# A minibinder against 2-C-methyl-D-erythritol 2,4-cyclodiphosphate synthase

The starting design is a 70-residue minibinder that lays two helices across the strands of 2-C-methyl-D-erythritol 2,4-cyclodiphosphate synthase from Sodalis glossinidius.

Target sequence: MRIGHGFDVHKFGGEGPLIIGGVRIPYPQGLLAHSDGDVALHTATDALLGAAALGDIGKLFPDTDSAFKGADSRALLREAWRRIAAKGYRLGNLDITLIAQVPKMALHIPQMRVNIAEDLGCHMDDVNVKATTTEQLGFTGRGEGIACEAVALLVRTS

Starting design: GAEDIRAEMRELKASAEAIMRRLEARRKRARKIADEDDREFALILVQNMMDSIRAAFRYWMGRERRRLAQ

Every structure here is computed, and every verdict on binding comes from a prediction of the interface rather than a measurement.

The binder's first helix follows the beginning of the target chain. Its Glu11 forms salt bridges with target Arg2 and Arg156, while its Leu12, Ser15, Ile19 and Arg26 cover the stretch from target Met1 to Phe7. On the second helix, Phe41 lies against a target loop and short helix spanning Thr134 to Thr140, and the binder's Leu45, Met49, Ile53 and Trp60 rest on the strands.

Each step mutates the working design, meaning the best so far, and is compared with it.

## Phe41Glu + Met49Ala

How does binding fare with Phe41Glu + Met49Ala? It is predicted to improve. Binder Glu41 keeps the phenylalanine's packing and adds hydrogen bonds to target Thr134, Thr140 and the backbone of Phe139 and Thr140. A carboxylate can accept such bonds, which may suit this site.

Binder Ala49 gives up most of the methionine's contact with target His5, Phe7 and Glu149, and Glu149 trades a hydrogen bond with binder Ser52 for a salt bridge with binder Arg26. Either mutation could account for the gain, and both carry forward.

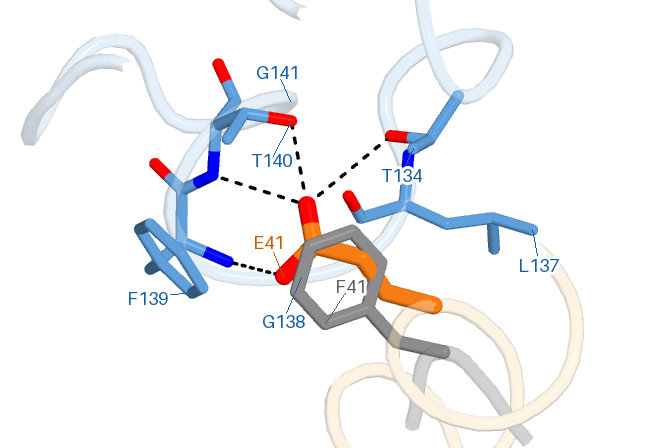
Phe41Glu, with the old side chain gray, the new one orange, and target residues including Thr134, Phe139 and Thr140 blue. The close-ups each come from a single predicted structure, whose polar contacts are dashed; the discussion ignores those that don't recur across predictions.

## Glu8Asn + Leu23His + Arg26Leu

Briefly, what does Glu8Asn + Leu23His + Arg26Leu do to binding? It impairs it, by prediction. Binder Leu26 loses the arginine's contact with target Phe7 and its salt bridge to Glu149, and binder Asn8 drops a hydrogen bond to target Met1. Binder His23 sits more closely against target His5 than leucine does, apparently without compensating.

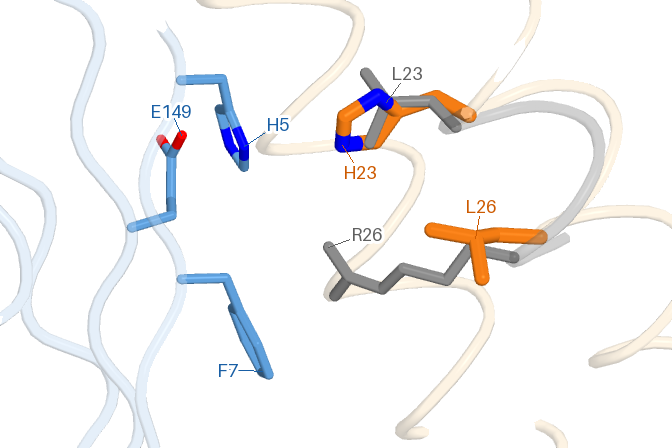
Arg26Leu and Leu23His beside target His5, Phe7 and Glu149.

## Glu40Leu + Glu41Ile

What is the consequence of Glu40Leu + Glu41Ile? Modelled binding is reduced. Binder Leu40 loses hold of target Leu137. Binder Ile41 still meets target Thr134 and Leu137 but makes none of the glutamate's hydrogen bonds, so a hydrophobic side chain may be a poor match for the polar groups nearby.

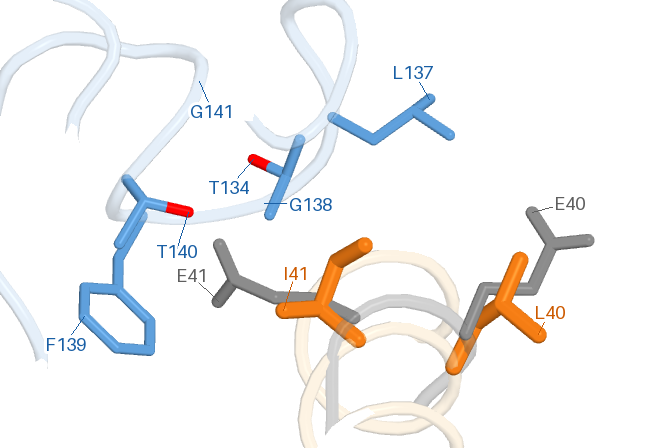
Glu41Ile and Glu40Leu near target Thr134, Leu137 and Thr140.

## Ser15Val + Asp37Val

Does Ser15Val + Asp37Val improve or worsen binding? It greatly worsens predicted binding, and the binder cannot be placed reliably. In the working design, Ser15 rests against target Arg2 and hydrogen-bonds to the Ile3 backbone, while binder Asp37 only grazes target Leu137 and Gly138. Losing the serine hydroxyl may matter, but there are no dependable new contacts to judge by.

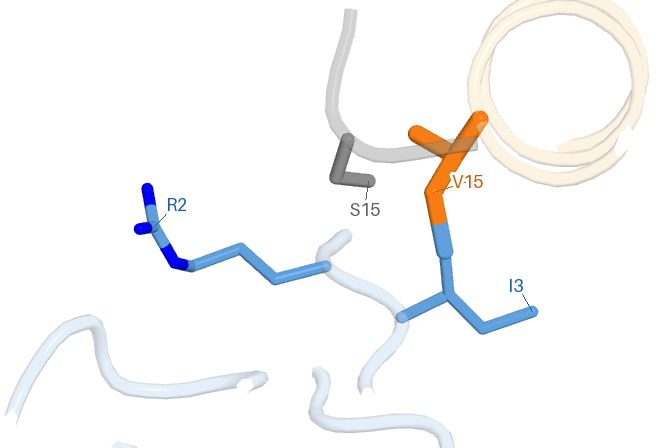
Ser15Val with target Arg2 and Ile3.

## Glu41Ser + Ile44Lys

What does Glu41Ser + Ile44Lys do to affinity? It leaves predicted affinity about the same. Binder Ser41 retains contact with target Thr134 and Leu137 but loses the glutamate's hydrogen bonds, which thus seem dispensable here. Binder position 44 only brushes the target loop with either side chain. Neither mutation is kept.

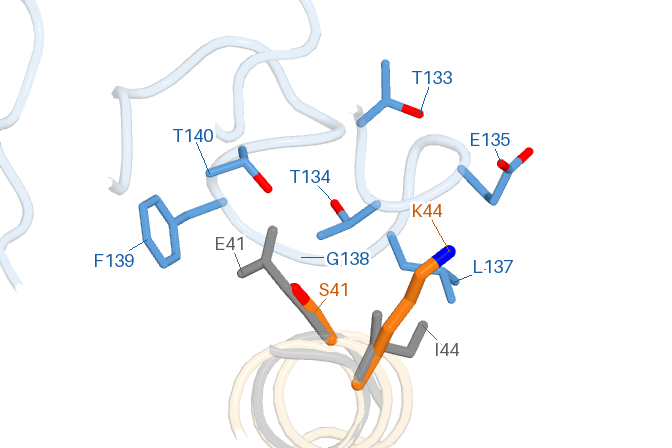
Glu41Ser and Ile44Lys near target Thr133, Thr134, Glu135 and Leu137.

## Glu8Asp + Leu45Ile

How does binding respond to Glu8Asp + Leu45Ile? It improves slightly in the prediction. The leucine at binder position 45 touches target Phe7 and Ile99, whereas isoleucine, branching nearer the backbone, touches Ile99, Thr134 and Glu149. Binder Ala49 also settles against Glu149. The shorter Asp8 loses a hydrogen bond to target Met1, so the repacking is a plausible, unproven source of the gain. Both mutations join the working design.

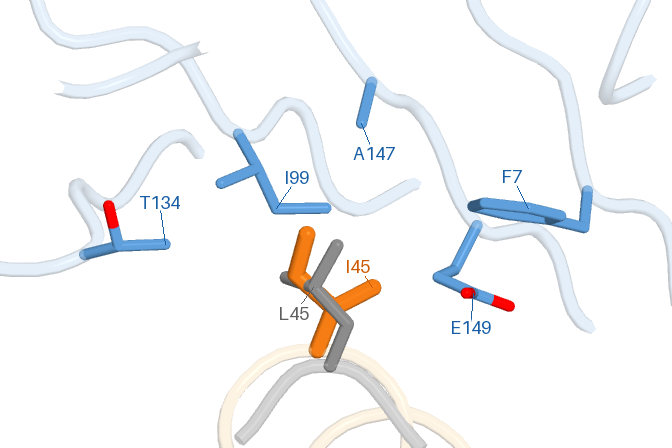
Leu45Ile among target Phe7, Ile99, Thr134 and Glu149.

## Arg26Leu + Asp37Glu

In short, how does Arg26Leu + Asp37Glu affect binding? It is expected to impair it severely. Binder Glu37 touches target Leu137 just as aspartate does. Binder Leu26 again forfeits target Phe7 and the Glu149 salt bridge, and binder Leu12 comes away from target Met1 and Ile3. Two setbacks sharing Arg26Leu suggest that the arginine matters, though neither isolates it.

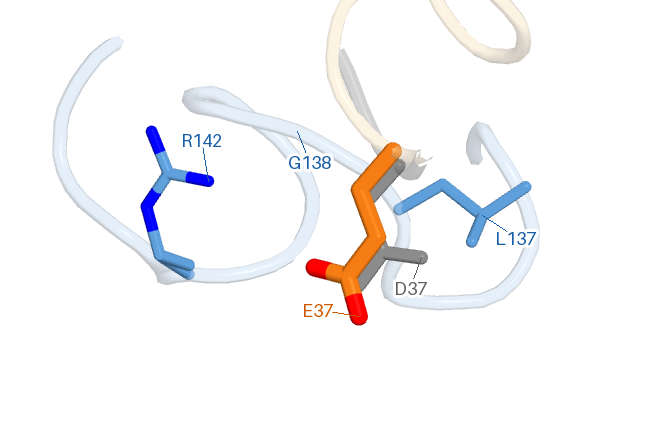
Asp37Glu beside target Leu137, Gly138 and Arg142.

## Asn48His + Ser52Trp

What follows from Asn48His + Ser52Trp? Computed binding is essentially unaltered. Where serine hardly reaches the target, binder Trp52 spreads over Asp95 to Thr97 and Glu149 to Val151, and hydrogen-bonds to Asp95. Binder His48 loses a faint contact with target Thr132, and some packing elsewhere slips, perhaps offsetting the added surface. The working design stays as it is.

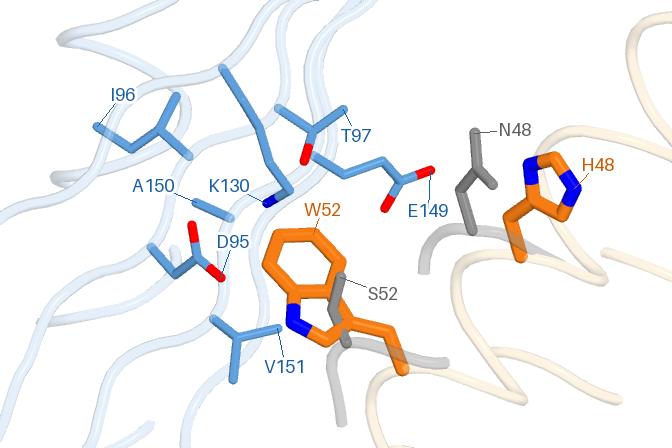
Ser52Trp and Asn48His over target Asp95, Thr97, Glu149 and Val151.

## Ile19Asn + Glu41Thr

Is binding better or worse with Ile19Asn + Glu41Thr? Neither, as the prediction looks neutral. Binder Asn19 exchanges packing along target Ile3 to His5 for a hydrogen bond to the Ile3 backbone. Binder Thr41 bonds to the target backbone at Leu137 and Gly138 instead of Phe139 and Thr140. The new contacts may roughly replace the old, and the pair is set aside.

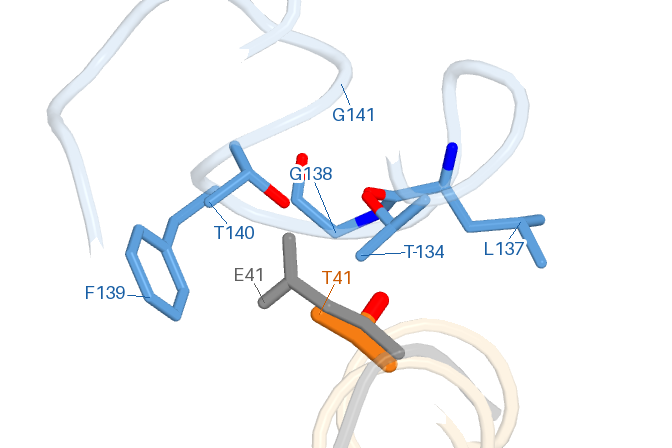
Glu41Thr with target Leu137, Gly138, Phe139 and Thr140.

## Glu11Ile + Glu41Ile

What happens to affinity with Glu11Ile + Glu41Ile? It is predicted to fall sharply. Uncharged Ile11 on the binder loses the salt bridges to target Arg2 and Arg156 and the hydrogen bond to Met1. Binder Ile41 again keeps only target Thr134 and Leu137. The drop is larger than in the earlier Glu41Ile step, which suggests a role for the charge at position 11.

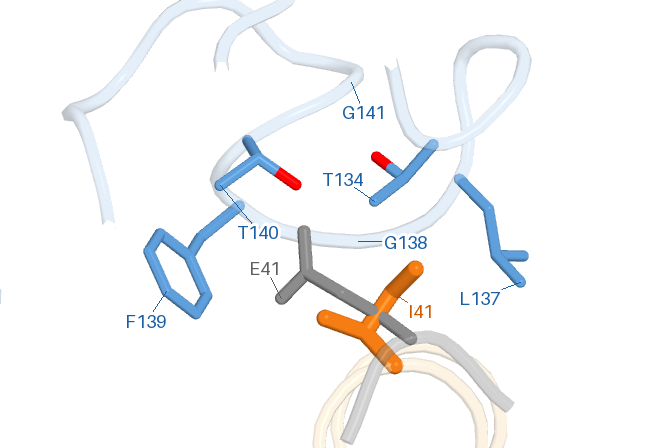
Glu41Ile against target Thr134, Leu137 and Thr140.

## Glu41Ser + Ile45Leu

How does binding turn out with Glu41Ser + Ile45Leu? It is heavily impaired in the model. Binder Ser41 loses the glutamate's hydrogen bonds and touches only target Leu137, while binder Leu45 keeps target Ile99 and Thr134 but loses Glu149. Yet the neutral Glu41Ser + Ile44Lys variant also carries Ser41 and Leu45, so these contacts do not explain so large a drop.

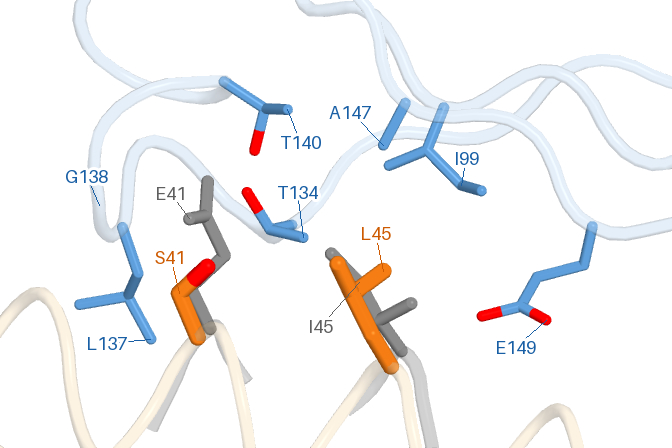
Glu41Ser and Ile45Leu near target Ile99, Thr134, Leu137 and Glu149.

## Glu41Gly + Ile45Leu + Glu64Leu

Put briefly, what does Glu41Gly + Ile45Leu + Glu64Leu do? It impairs predicted binding. Without a side chain, binder Gly41 only skims the target loop. Binder Leu45 gains target Phe7, Phe139 and Ala147 but leaves Glu149, and binder Leu64 meets target Met1 as glutamate does. Binder Arg26 also loses its salt bridge, so the cost cannot be assigned to one change.

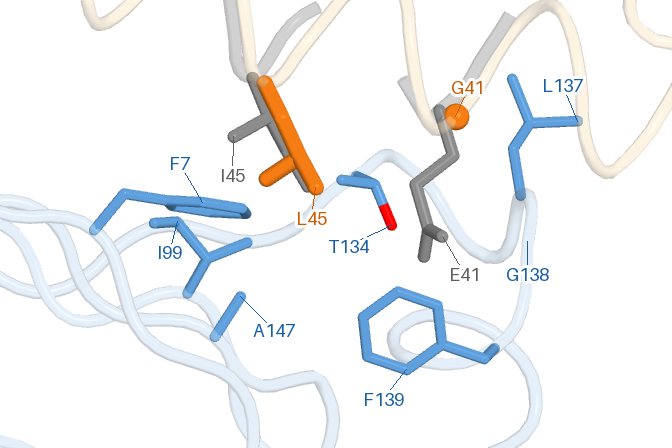
Ile45Leu and Glu41Gly among target Phe7, Ile99, Thr134 and Phe139.

## Glu41Gly + Phe57Tyr

What is the net effect of Glu41Gly + Phe57Tyr? Expected binding is about unaltered. Either ring at binder position 57 just grazes target Ile3. Binder Gly41 sheds the glutamate's hydrogen bonds, but binder Asp37 gains a backbone hydrogen bond with target Gly138 and binder Ile45 reaches target Phe7, which may compensate. Neither mutation carries forward.

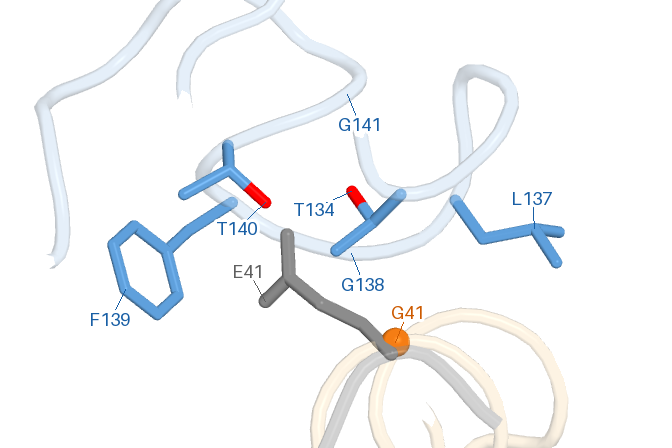
Glu41Gly beside target Thr134, Leu137 and Gly138.

## Ser15Thr + Asn48Ile + Ser52Met

Does Ser15Thr + Asn48Ile + Ser52Met help or harm binding? It is predicted to help. Binder Thr15 preserves the hydrogen bond to the target Ile3 backbone and adds contact with Arg2. Replacing polar residues that scarcely reach the target, binder Ile48 rests on target Thr97, and binder Met52 covers target Asp95 to Thr97 and Glu149 to Val151. Fuller nonpolar packing on the strands probably contributes, though no mutation is tested alone. All three enter the working design.

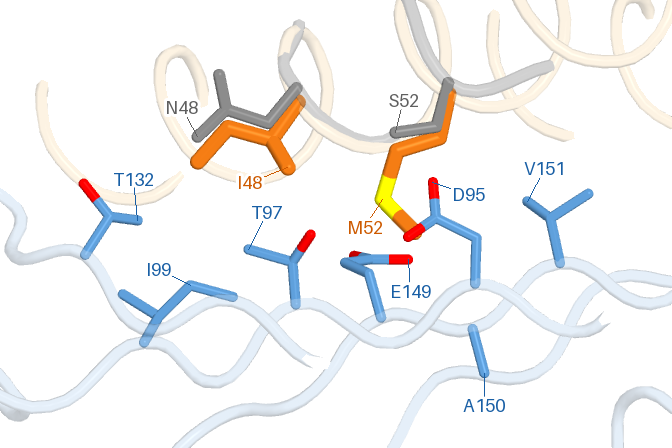
Ser52Met and Asn48Ile over target Asp95, Thr97, Glu149 and Val151.

## Ile19His + Ile45Lys + Met52Arg

What does Ile19His + Ile45Lys + Met52Arg do to affinity? It greatly reduces modelled affinity, leaving no trustworthy arrangement of the complex. The three original binder residues supply nonpolar packing, around target Ile3, Ile99 and Val151 respectively. Burying polar or charged groups there is likely to be costly, because they must shed water.

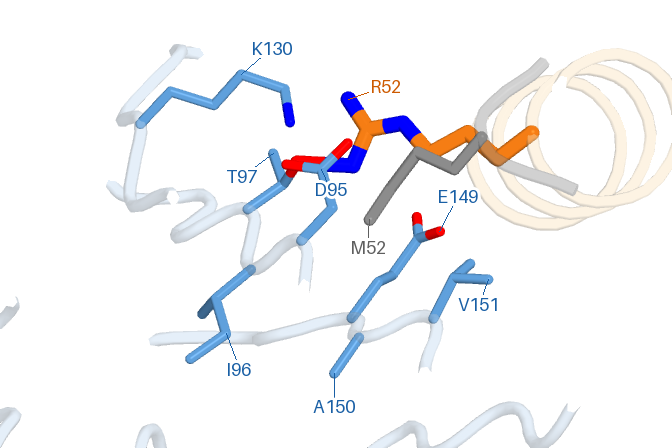
Met52Arg with target Asp95, Thr97, Glu149 and Val151.

## Thr15Met + Ile19Tyr + Asp38Ser

How does binding fare with Thr15Met + Ile19Tyr + Asp38Ser? It is computed to be roughly unchanged. Binder Met15 replaces the hydrogen bond to target Ile3 with packing, so a hydroxyl at position 15 appears optional. Binder Tyr19 covers the same residues as isoleucine. Binder Ser38 loses the salt bridge to target Arg142, but its neighbour Asp37 takes it over. These mutations are not kept.

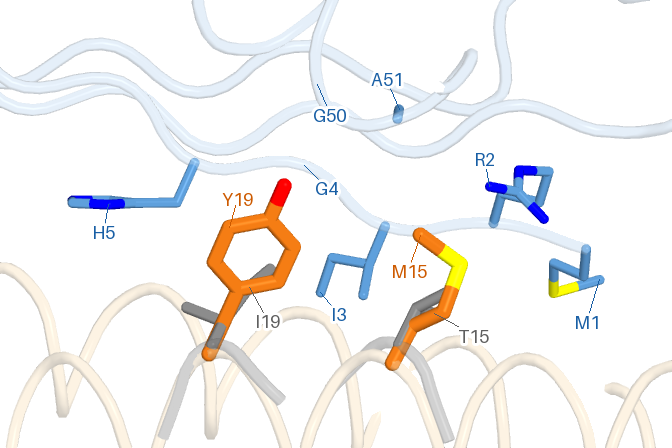
Ile19Tyr and Thr15Met along target Arg2, Ile3, Gly4 and His5.

## Glu41Leu + Ile45Tyr

Briefly, how does Glu41Leu + Ile45Tyr affect binding? It impairs it, according to the prediction. Binder Leu41 retains some packing but none of the glutamate's hydrogen bonds. Binder Tyr45 hydrogen-bonds to target Thr140 while leaving Thr134 and Glu149, and binder Arg26 loses both target Phe7 and Glu149. The bulky ring may disturb the arginine's position.

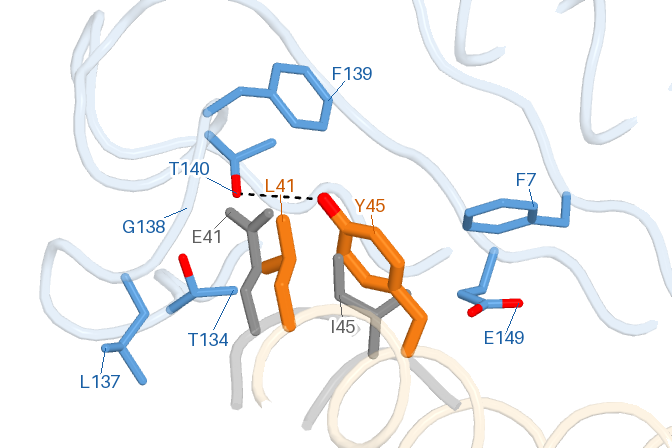
Glu41Leu and Ile45Tyr near target Phe7, Thr134, Thr140 and Glu149.

## The resulting design

The best design overall carries Glu8Asp + Ser15Thr + Phe41Glu + Leu45Ile + Asn48Ile + Met49Ala + Ser52Met. Its predicted binding is far better than the starting design's, and its interface is modelled with confidence.

Final sequence: GAEDIRADMRELKATAEAIMRRLEARRKRARKIADEDDREEALIIVQIAMDMIRAAFRYWMGRERRRLAQ

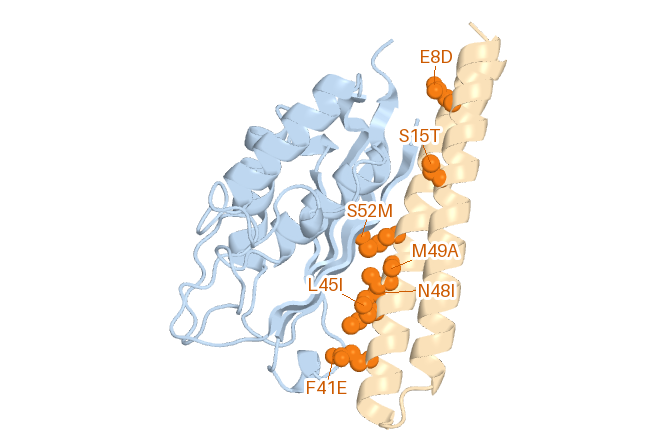
The whole final complex, with the target pale blue, the binder pale orange and the side chains that differ from the start as orange spheres.

## What this target wants from a binder

On the binder's first helix, the predictions favor complementary charges: Glu11 facing target Arg2 and Arg156, and Arg26 reaching target Glu149 and Phe7. Every variant seen to lose the Arg26 salt bridge fares worse. Between them, binder Leu12, Thr15 and Ile19 follow the target's first residues, with some latitude at positions 15 and 19.

On the second helix, they favor nonpolar side chains against the strands: Ile45, Ile48 and Met52 around a small Ala49, with Ile53 and Trp60 contributing contacts that no mutation tests. At binder position 41, glutamate offers hydrogen bonds around target Thr134 and Thr140. Serine, threonine and glycine are tolerated in some combinations, whereas large hydrophobic residues consistently appear in the poorer design. An acidic residue at binder position 37 or 38 can pair with target Arg142.

The predictions argue against hydrophobic replacements at binder positions 11, 26 and 41, valines at 15 and 37 together, and polar or charged residues at 19, 45 and 52 together. Because every step changes several residues, each preference remains an inference from combinations.